Engineer: The surface this binder covers is mostly loops, bordered by a strand and a short stretch of helix. It belongs to an archease domain-containing protein from the Terrabacteria group.

The target sequence is: MPETREILGFEEIEHTADWAYRVWGSNLEELFIRAAQGLYYLAGAKLGEGESIEREIEVRGIDAESLLVATLNELLHLHDQENLAVETLNILLFEPTRMEAKLSLKPVQEWIKDIKAATYHNIAIKPTEEGLEVTLVLDV

The starting design, a 64-residue minibinder, is: HLSDEEIKEMINEVFDEVYAEGHPDADLVYIYEKIKEHVEENGIEVEEEKLKKLVREVAYERQQ

In silico complex, binder last:
């Protein structure tokens, strides 16, 4: 195993009937980026070769938790509709009810496990000694 | 004062109304704005952070 969970900032939760993962980061921006990385890791996603496609997205929500779920579902939508996945996510604007980001996208070469949606199940972004953490539950 | 359960019943009614009006694509922001209108119109006392949490709970339960 080349990396520890501390470096990645996420880990799959093994002992539940739900498919879930925990994410931690020093701030909301890092939390969102690591949540996206964790989503792809659980899916077994691998990016293809070729030039990146640049795209701007906006997600809306009523709070940070709903913004996070909306962001992850937008990423699943890009795969489902266009066979694209995020290589880099650069947050341009982060407001309480709106997030805008610039995405560098690549075609998906591999996607092993289907994920229907990220859900609101018991979602709560909680403070920690070193920042924030959240547990995300996926619908498969 | 309404209980959490009573507030969640109201939230569910707003979800149903929005979808019955032909807005099946309504996002959570749109629905939340309708919920806030209902809360104000009916003088319902609820802290905004609690209302948001209950809205997220109802949204999840409706996916089941």
């Amino acid at each position: 195993m080349p990396e520890t969970r501390e470096i990645l900032g996420f880990e799959e939760i093994e002992h539940t009937a739900d498919w879930a993962y925990r994410v931690w980061g020093s701030n909301l921006e890092e939390l969102f980026i690591r949540a996206a990385q964790g989503l792809y890791y659980l899916a077994g996603a691998k990016l293809g070769e070729g030039e990146s496609i640049e795209r701007e997205i906006e997600v809306r929500g009523i709070d940070a938790e709903s913004l996070l779920v909306a962001t992850l579902n937008e990423l699943l939508h890009l795969h489902d509709q266009e066979n694209l996945a995020v290589e880099t996510l650069n947050i341009l604007l982060f407001e309480p009810t709106r997030m805008e980001a610039k995405l560098s996208l690549k075609p998906v070469q591999e996607w092993i496990k289907d994920i229907k949606a990220a859900t609101y199940h018991n979602i709560a972004i909680k403070p920690t000694e070193e920042g924030l953490e959240v547990t995300l539950v996926l619908d498969v | 004062h309404l209980s959490d359960e009573e507030i969640k019943e109201m939230i569910n009614e707003v979800f149903d109304e929005v979808y019955a009006e032909g807005h099946p694509d309504a996002d959570l922001v749109y629905i939340y704005e309708k919920i806030k209108e209902h809360v104000e119109e009916n003088g319902i006392e609820v802290e905004e952070e609690k209302l948001k949490k209950l809205v997220r709970e109802v949204a999840y339960e409706r996916q089941q």

How do they fit together?

Analyst: All the structures and binding effects we discuss are computed predictions, not measurements. The binder's second helix sets Leu28, Val29 and Tyr32 against a patch formed by target Arg60, Gly61, Ile62 and Tyr120, while Asp27, in the preceding binder loop, pairs with that arginine. From the third helix, Lys52 and Val55 meet target Ile62, Arg56 forms salt bridges with target Asp63 and Glu65, and Ala59 and Tyr60 lie against the target loop spanning Thr119 to His121.

Engineer: What does Y32F+V55A do to the starting design?

Analyst: It gives a predicted gain, and this becomes the working design. Binder Phe32 lacks the tyrosine hydroxyl but still rests on target Ile62, which Ala55 only grazes where valine packed against it. The contacts don't explain the gain, and neither mutation can be credited alone.

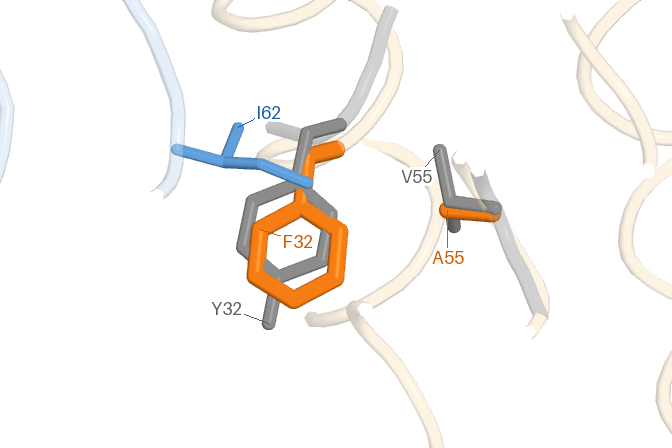
Y32F+V55A beside target Ile62, with old side chains in gray, new ones in orange and target residues in blue. These views use one predicted model apiece and draw its polar contacts as dashes; the description keeps to bonds found in a majority of the models.

Engineer: What about adding D27W+F32I?

Analyst: That design is predicted to bind far more weakly. It has no reliable placement on the target, so its new contacts are unknown. Tryptophan removes the charge that paired with target Arg60, and isoleucine removes the ring beside target Ile62. Either could be responsible.

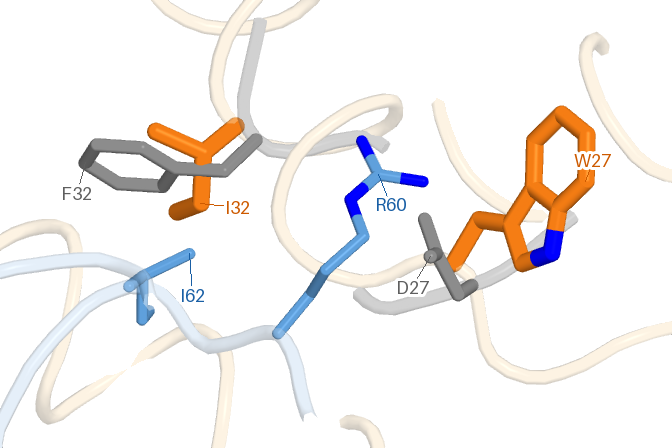
D27W+F32I laid onto the earlier design's pose, with target Arg60 and Ile62.

Engineer: How does V29M+A55M fare?

Analyst: The calculation strongly disfavors it and finds no convincing bound arrangement. In the working design, Val29 lies against target Arg60 and Gly61, and Ala55 sits near target Ile62. Two long methionines may crowd that stretch, though their effects can't be separated here.

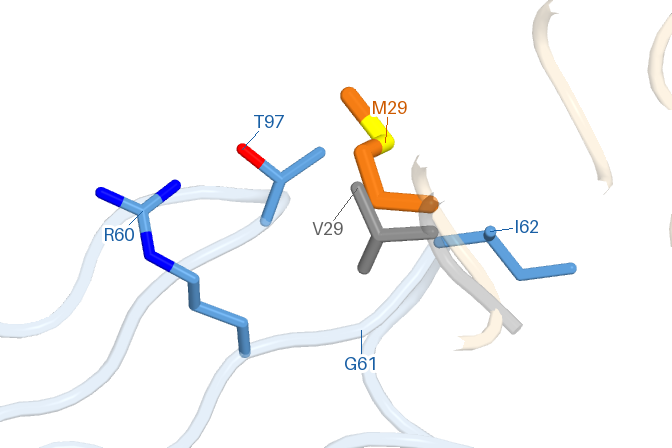
The V29M mutation of this pair, with target Arg60, Gly61, Ile62 and Thr97.

Engineer: And R56K+Y60M, on the third helix?

Analyst: A large predicted loss. Binder Lys56 keeps arginine's salt bridge to target Asp63 but loses the one to Glu65. Met60 still touches target Tyr120 and His121, but lacks tyrosine's contact with Thr119 and its hydrogen bond to His121. Each mutation gives up a polar link, so both may contribute.

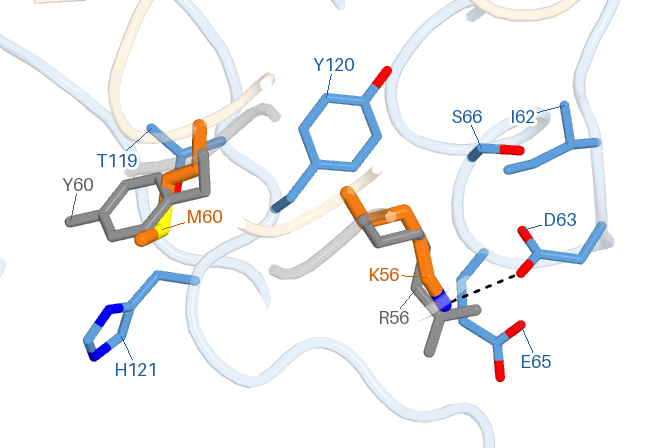
R56K+Y60M among target residues including Asp63, Glu65, Thr119, Tyr120 and His121.

Engineer: What happens when K52E reverses a charge?

Analyst: The design is predicted to bind more weakly. Binder Lys52 donates a hydrogen bond to the backbone of target Ile62. Glutamate still touches that residue, but loses the bond and brings a negative charge near target Asp63, which probably repels it. The salt bridge from binder Asp27 to target Arg60 also disappears.

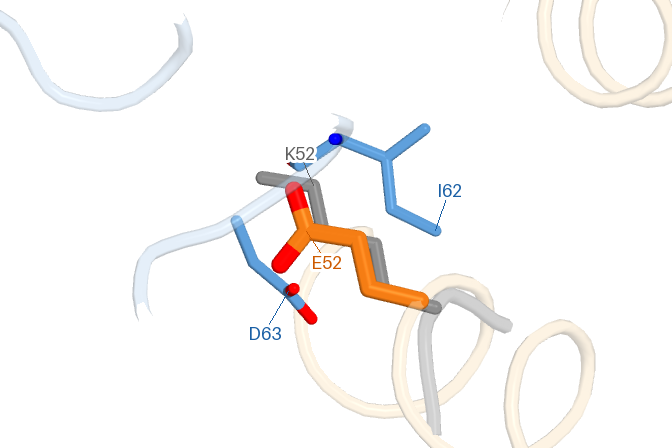
K52E with target Ile62 and Asp63.

Engineer: On the second helix, what does L28H do?

Analyst: It is computed to be very unfavorable, and the binder's position becomes uncertain. Binder Leu28 normally contacts both Ile62 and Tyr120 of the target. A polar, flat histidine is probably a poor match for that hydrophobic spot.

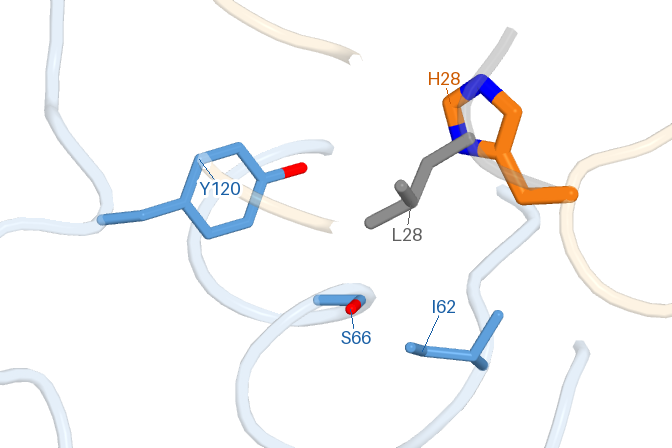
L28H with target Ile62, Ser66 and Tyr120.

Engineer: How does V29I compare with the working design?

Analyst: It is predicted to bind much more weakly. Isoleucine touches target Arg60 and Gly61 just as valine does, so the contacts offer no explanation. Since glycine has no side chain, the binder may sit close to the target backbone here, with little room for an extra carbon.

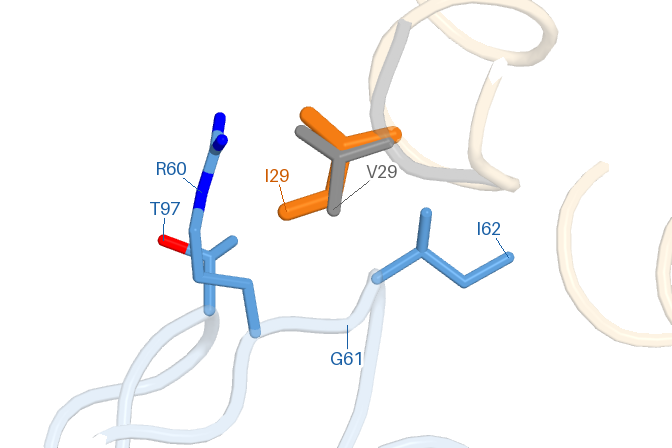
V29I with target Arg60, Gly61, Ile62 and Thr97.

Engineer: And V29M by itself?

Analyst: That brings a large predicted loss too. Methionine keeps valine's contact with target Arg60 but loses Gly61, which fits a preference for something compact. This mutation is therefore costly even without A55M alongside it.

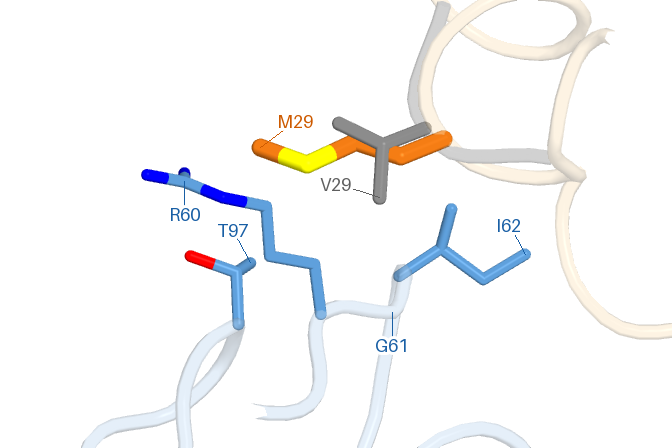
V29M alone, with target Arg60, Gly61, Ile62 and Thr97.

Engineer: What comes of F32V?

Analyst: It is strongly disfavored by the calculation. Valine still reaches target Ile62, so merely touching that residue is not enough. The broad phenylalanine ring may cover it better or support the binder's own helix packing.

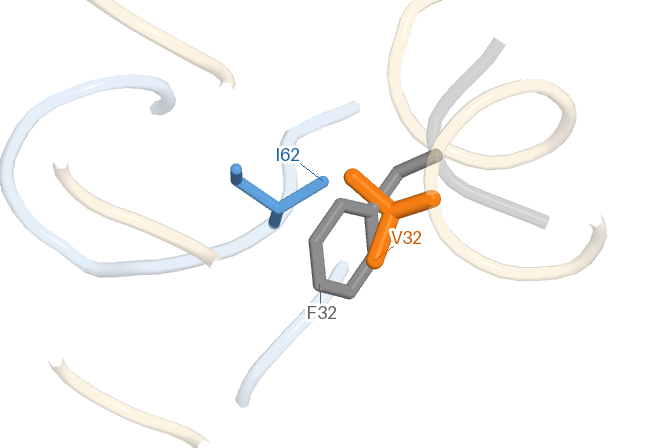
F32V beside target Ile62.

Engineer: What is the prediction for Y60R?

Analyst: Much weaker binding is predicted, with no trustworthy model of the complex. Binder Tyr60 lies along target Thr119, Tyr120 and His121 and hydrogen-bonds to the histidine. Arginine can donate hydrogen bonds too, but its flexible, charged chain presumably cannot replace the ring's packing.

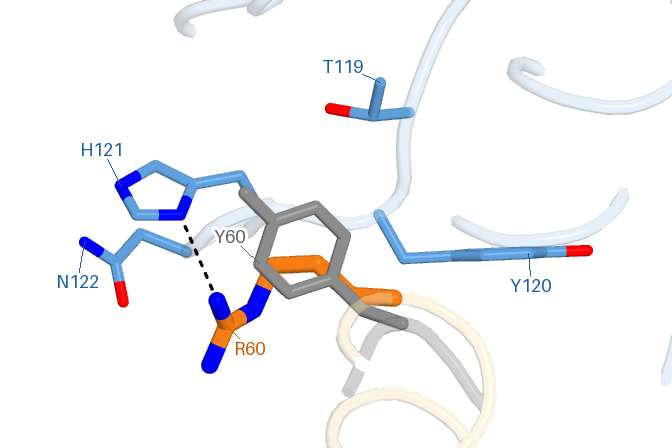
Y60R with target Thr119, Tyr120, His121 and Asn122.

Engineer: How about K52A?

Analyst: This one is predicted to bind more tightly, so the working design now carries Y32F+K52A+V55A. Alanine gives up lysine's hydrogen bond to the target backbone but nestles against target Ile62 and Asp63, and binder Arg56 gains contact with target Ser66. A small side chain may let the helix settle better. Binder Asp27 loses its salt bridge to target Arg60, which suggests that pairing is dispensable.

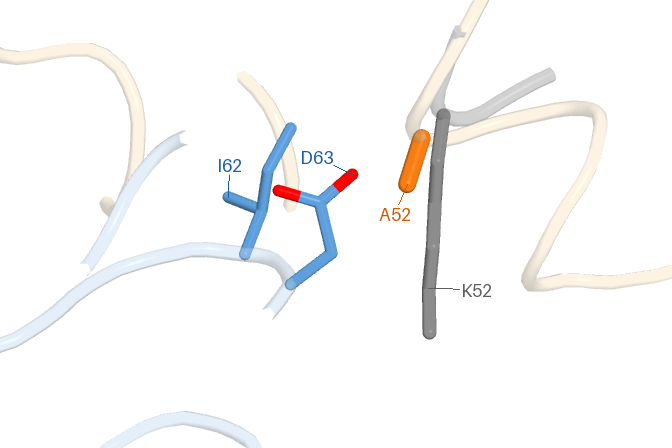
K52A with target Ile62 and Asp63.

Engineer: From there, what does A52I do?

Analyst: It produces a large predicted loss. Isoleucine touches target Ile62 and Asp63 as alanine does, but binder Arg56, one helical turn away, loses its salt bridge to target Glu65. The branched bulk may shift the helix enough to disturb that pairing.

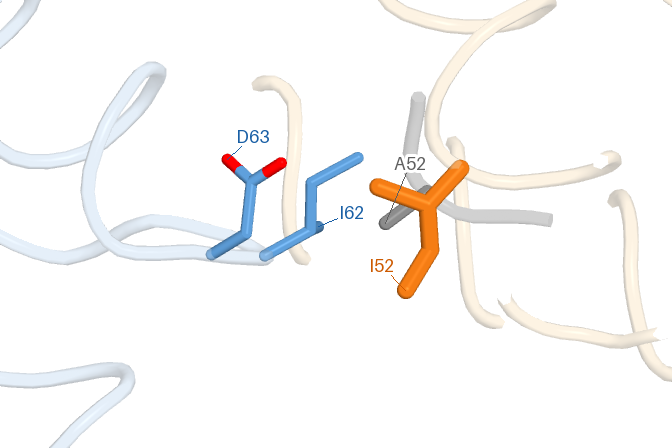
A52I with target Ile62 and Asp63.

Engineer: What about R56K on its own?

Analyst: It is computed to be unfavorable. Lysine keeps the salt bridges to both target Asp63 and Glu65 this time. However, it loses target Ser66 and only touches target Ile123, whose backbone accepts a hydrogen bond from arginine. Binder Ala52 also leaves target Asp63. Arginine's broad guanidinium group seems to supply more than charge.

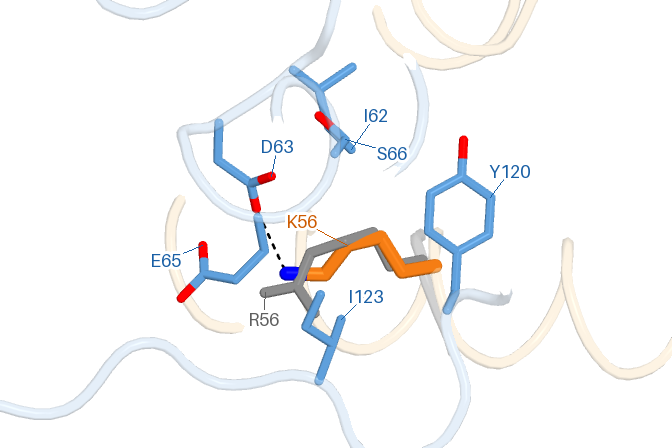
R56K with target Ile62, Asp63, Glu65, Ser66, Tyr120 and Ile123.

Engineer: Where does L28S leave things?

Analyst: With a large predicted loss, and no well-defined binding position. Serine is small and polar, so it likely leaves unfilled the space that leucine occupies against target Ile62 and Tyr120.

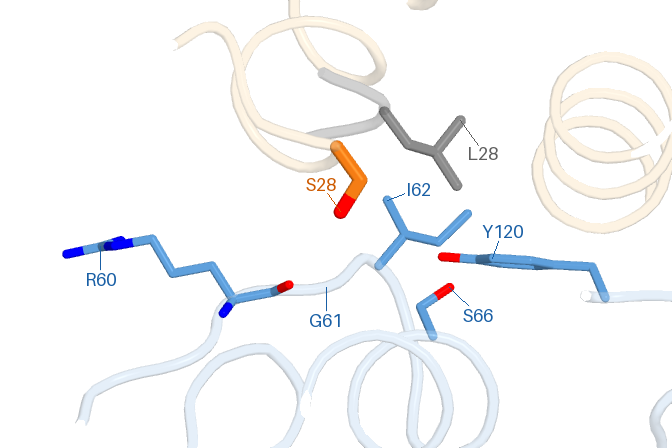
L28S with target Arg60, Gly61, Ile62, Ser66 and Tyr120.

Engineer: How does A55K come out?

Analyst: The calculation heavily disfavors it and cannot place the binder with any certainty. Binder Ala55 makes only glancing contact with target Ile62, but that need not mean there is spare room. Lysine may force a long, charged chain into tight, nonpolar surroundings.

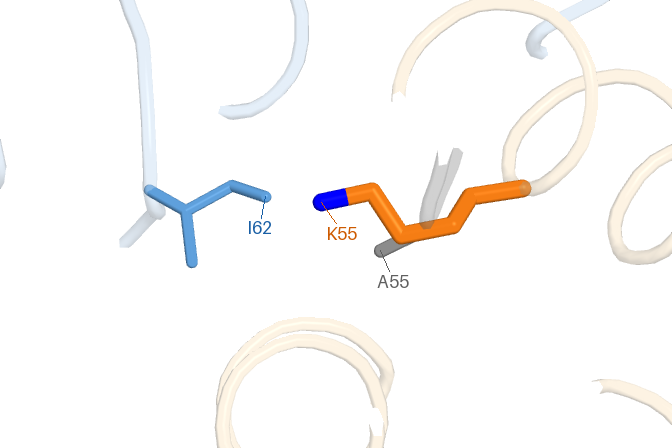
A55K beside target Ile62.

Engineer: And L28F?

Analyst: That design is predicted to bind far more weakly. Phenylalanine keeps leucine's contacts with target Ile62 and Tyr120 and adds Ser66, while binder Asp27 regains its bridge to target Arg60. Meanwhile, binder Ala52 loses target Asp63, and binder Arg56 loses target Ser66. The larger ring may make its new contact at the expense of the third helix's fit.

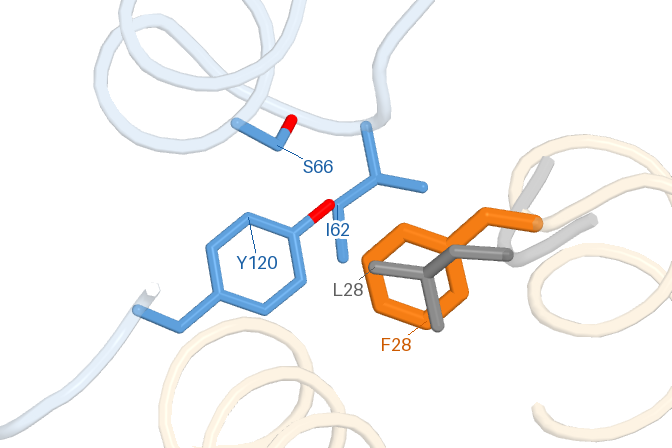
L28F with target Ile62, Ser66 and Tyr120.

Engineer: What does A52L give?

Analyst: A large predicted loss, with a complex too uncertain to read contacts from. Like isoleucine, leucine is probably too bulky where alanine meets target Ile62 and Asp63. The original lysine is long, but its unbranched chain may bend aside more easily.

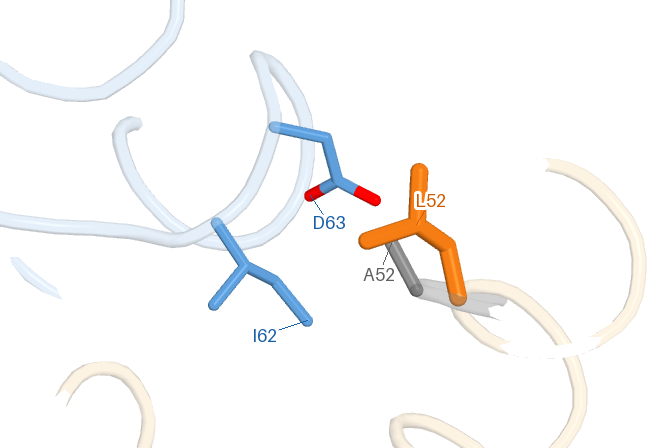
A52L with target Ile62 and Asp63.

Engineer: How does F32V fare now that the binder has Ala52?

Analyst: It is again computed to be very unfavorable. Valine retains contact with target Ile62, but binder Ala52 no longer touches target Asp63. The preference for the ring holds with either lysine or alanine at binder position 52.

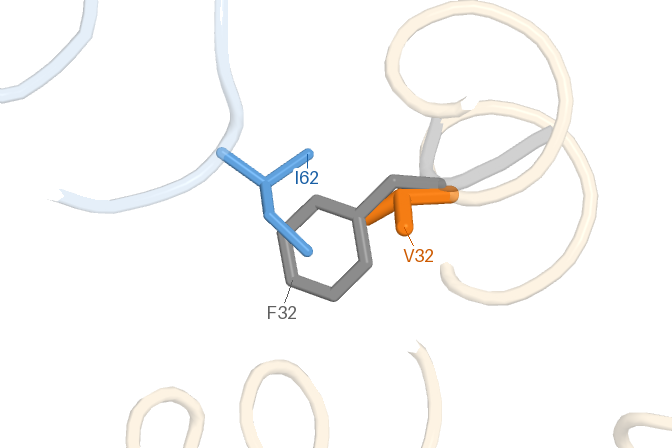
F32V in the Ala52 design, beside target Ile62.

Engineer: Which design is best overall?

Analyst: The one carrying Y32F+K52A+V55A. It is predicted to bind much more tightly than the starting design, and its interface is modelled with confidence.

Its sequence is: HLSDEEIKEMINEVFDEVYAEGHPDADLVYIFEKIKEHVEENGIEVEEEKLAKLAREVAYERQQ

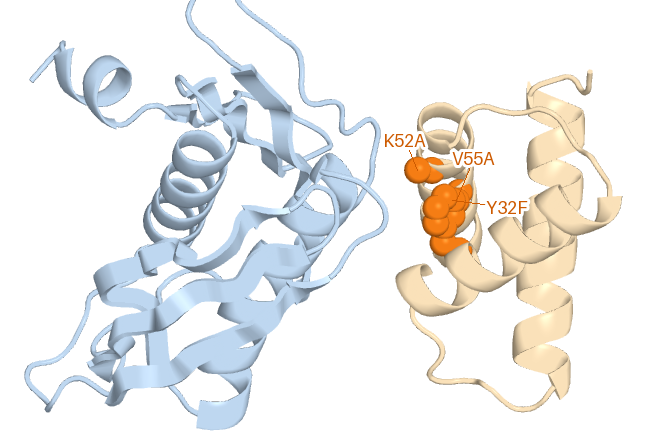
The whole final complex, with the target in pale blue, the binder in pale orange and the side chains changed by Y32F+K52A+V55A as orange spheres.

Engineer: So what does this target want from a binder?

Analyst: The predictions favor a closely fitted nonpolar surface around target Ile62 and Tyr120. On the binder's second helix, that means leucine at 28, compact valine at 29 against target Arg60 and Gly61, and an aromatic ring at 32. On the third helix, they favor alanine at 52. Alanine also serves at 55, though its gain appears only together with Phe32, and Ala59 rests on target Tyr120 with no alternative tested.

The polar anchor appears to be binder Arg56, which pairs with target Asp63 and Glu65 and hydrogen-bonds to the backbone of target Ile123. Binder Tyr60 is worth keeping against target Thr119 and His121, although its hydrogen bond is absent from the best design.

The calculations argue against polar or larger residues at binder position 28, longer ones at 29, valine at 32, acidic or bulky branched ones at 52, lysine at 55 or 56, and arginine at 60. They favor side chains whose size and shape suit each site, even over larger ones that touch more of the target.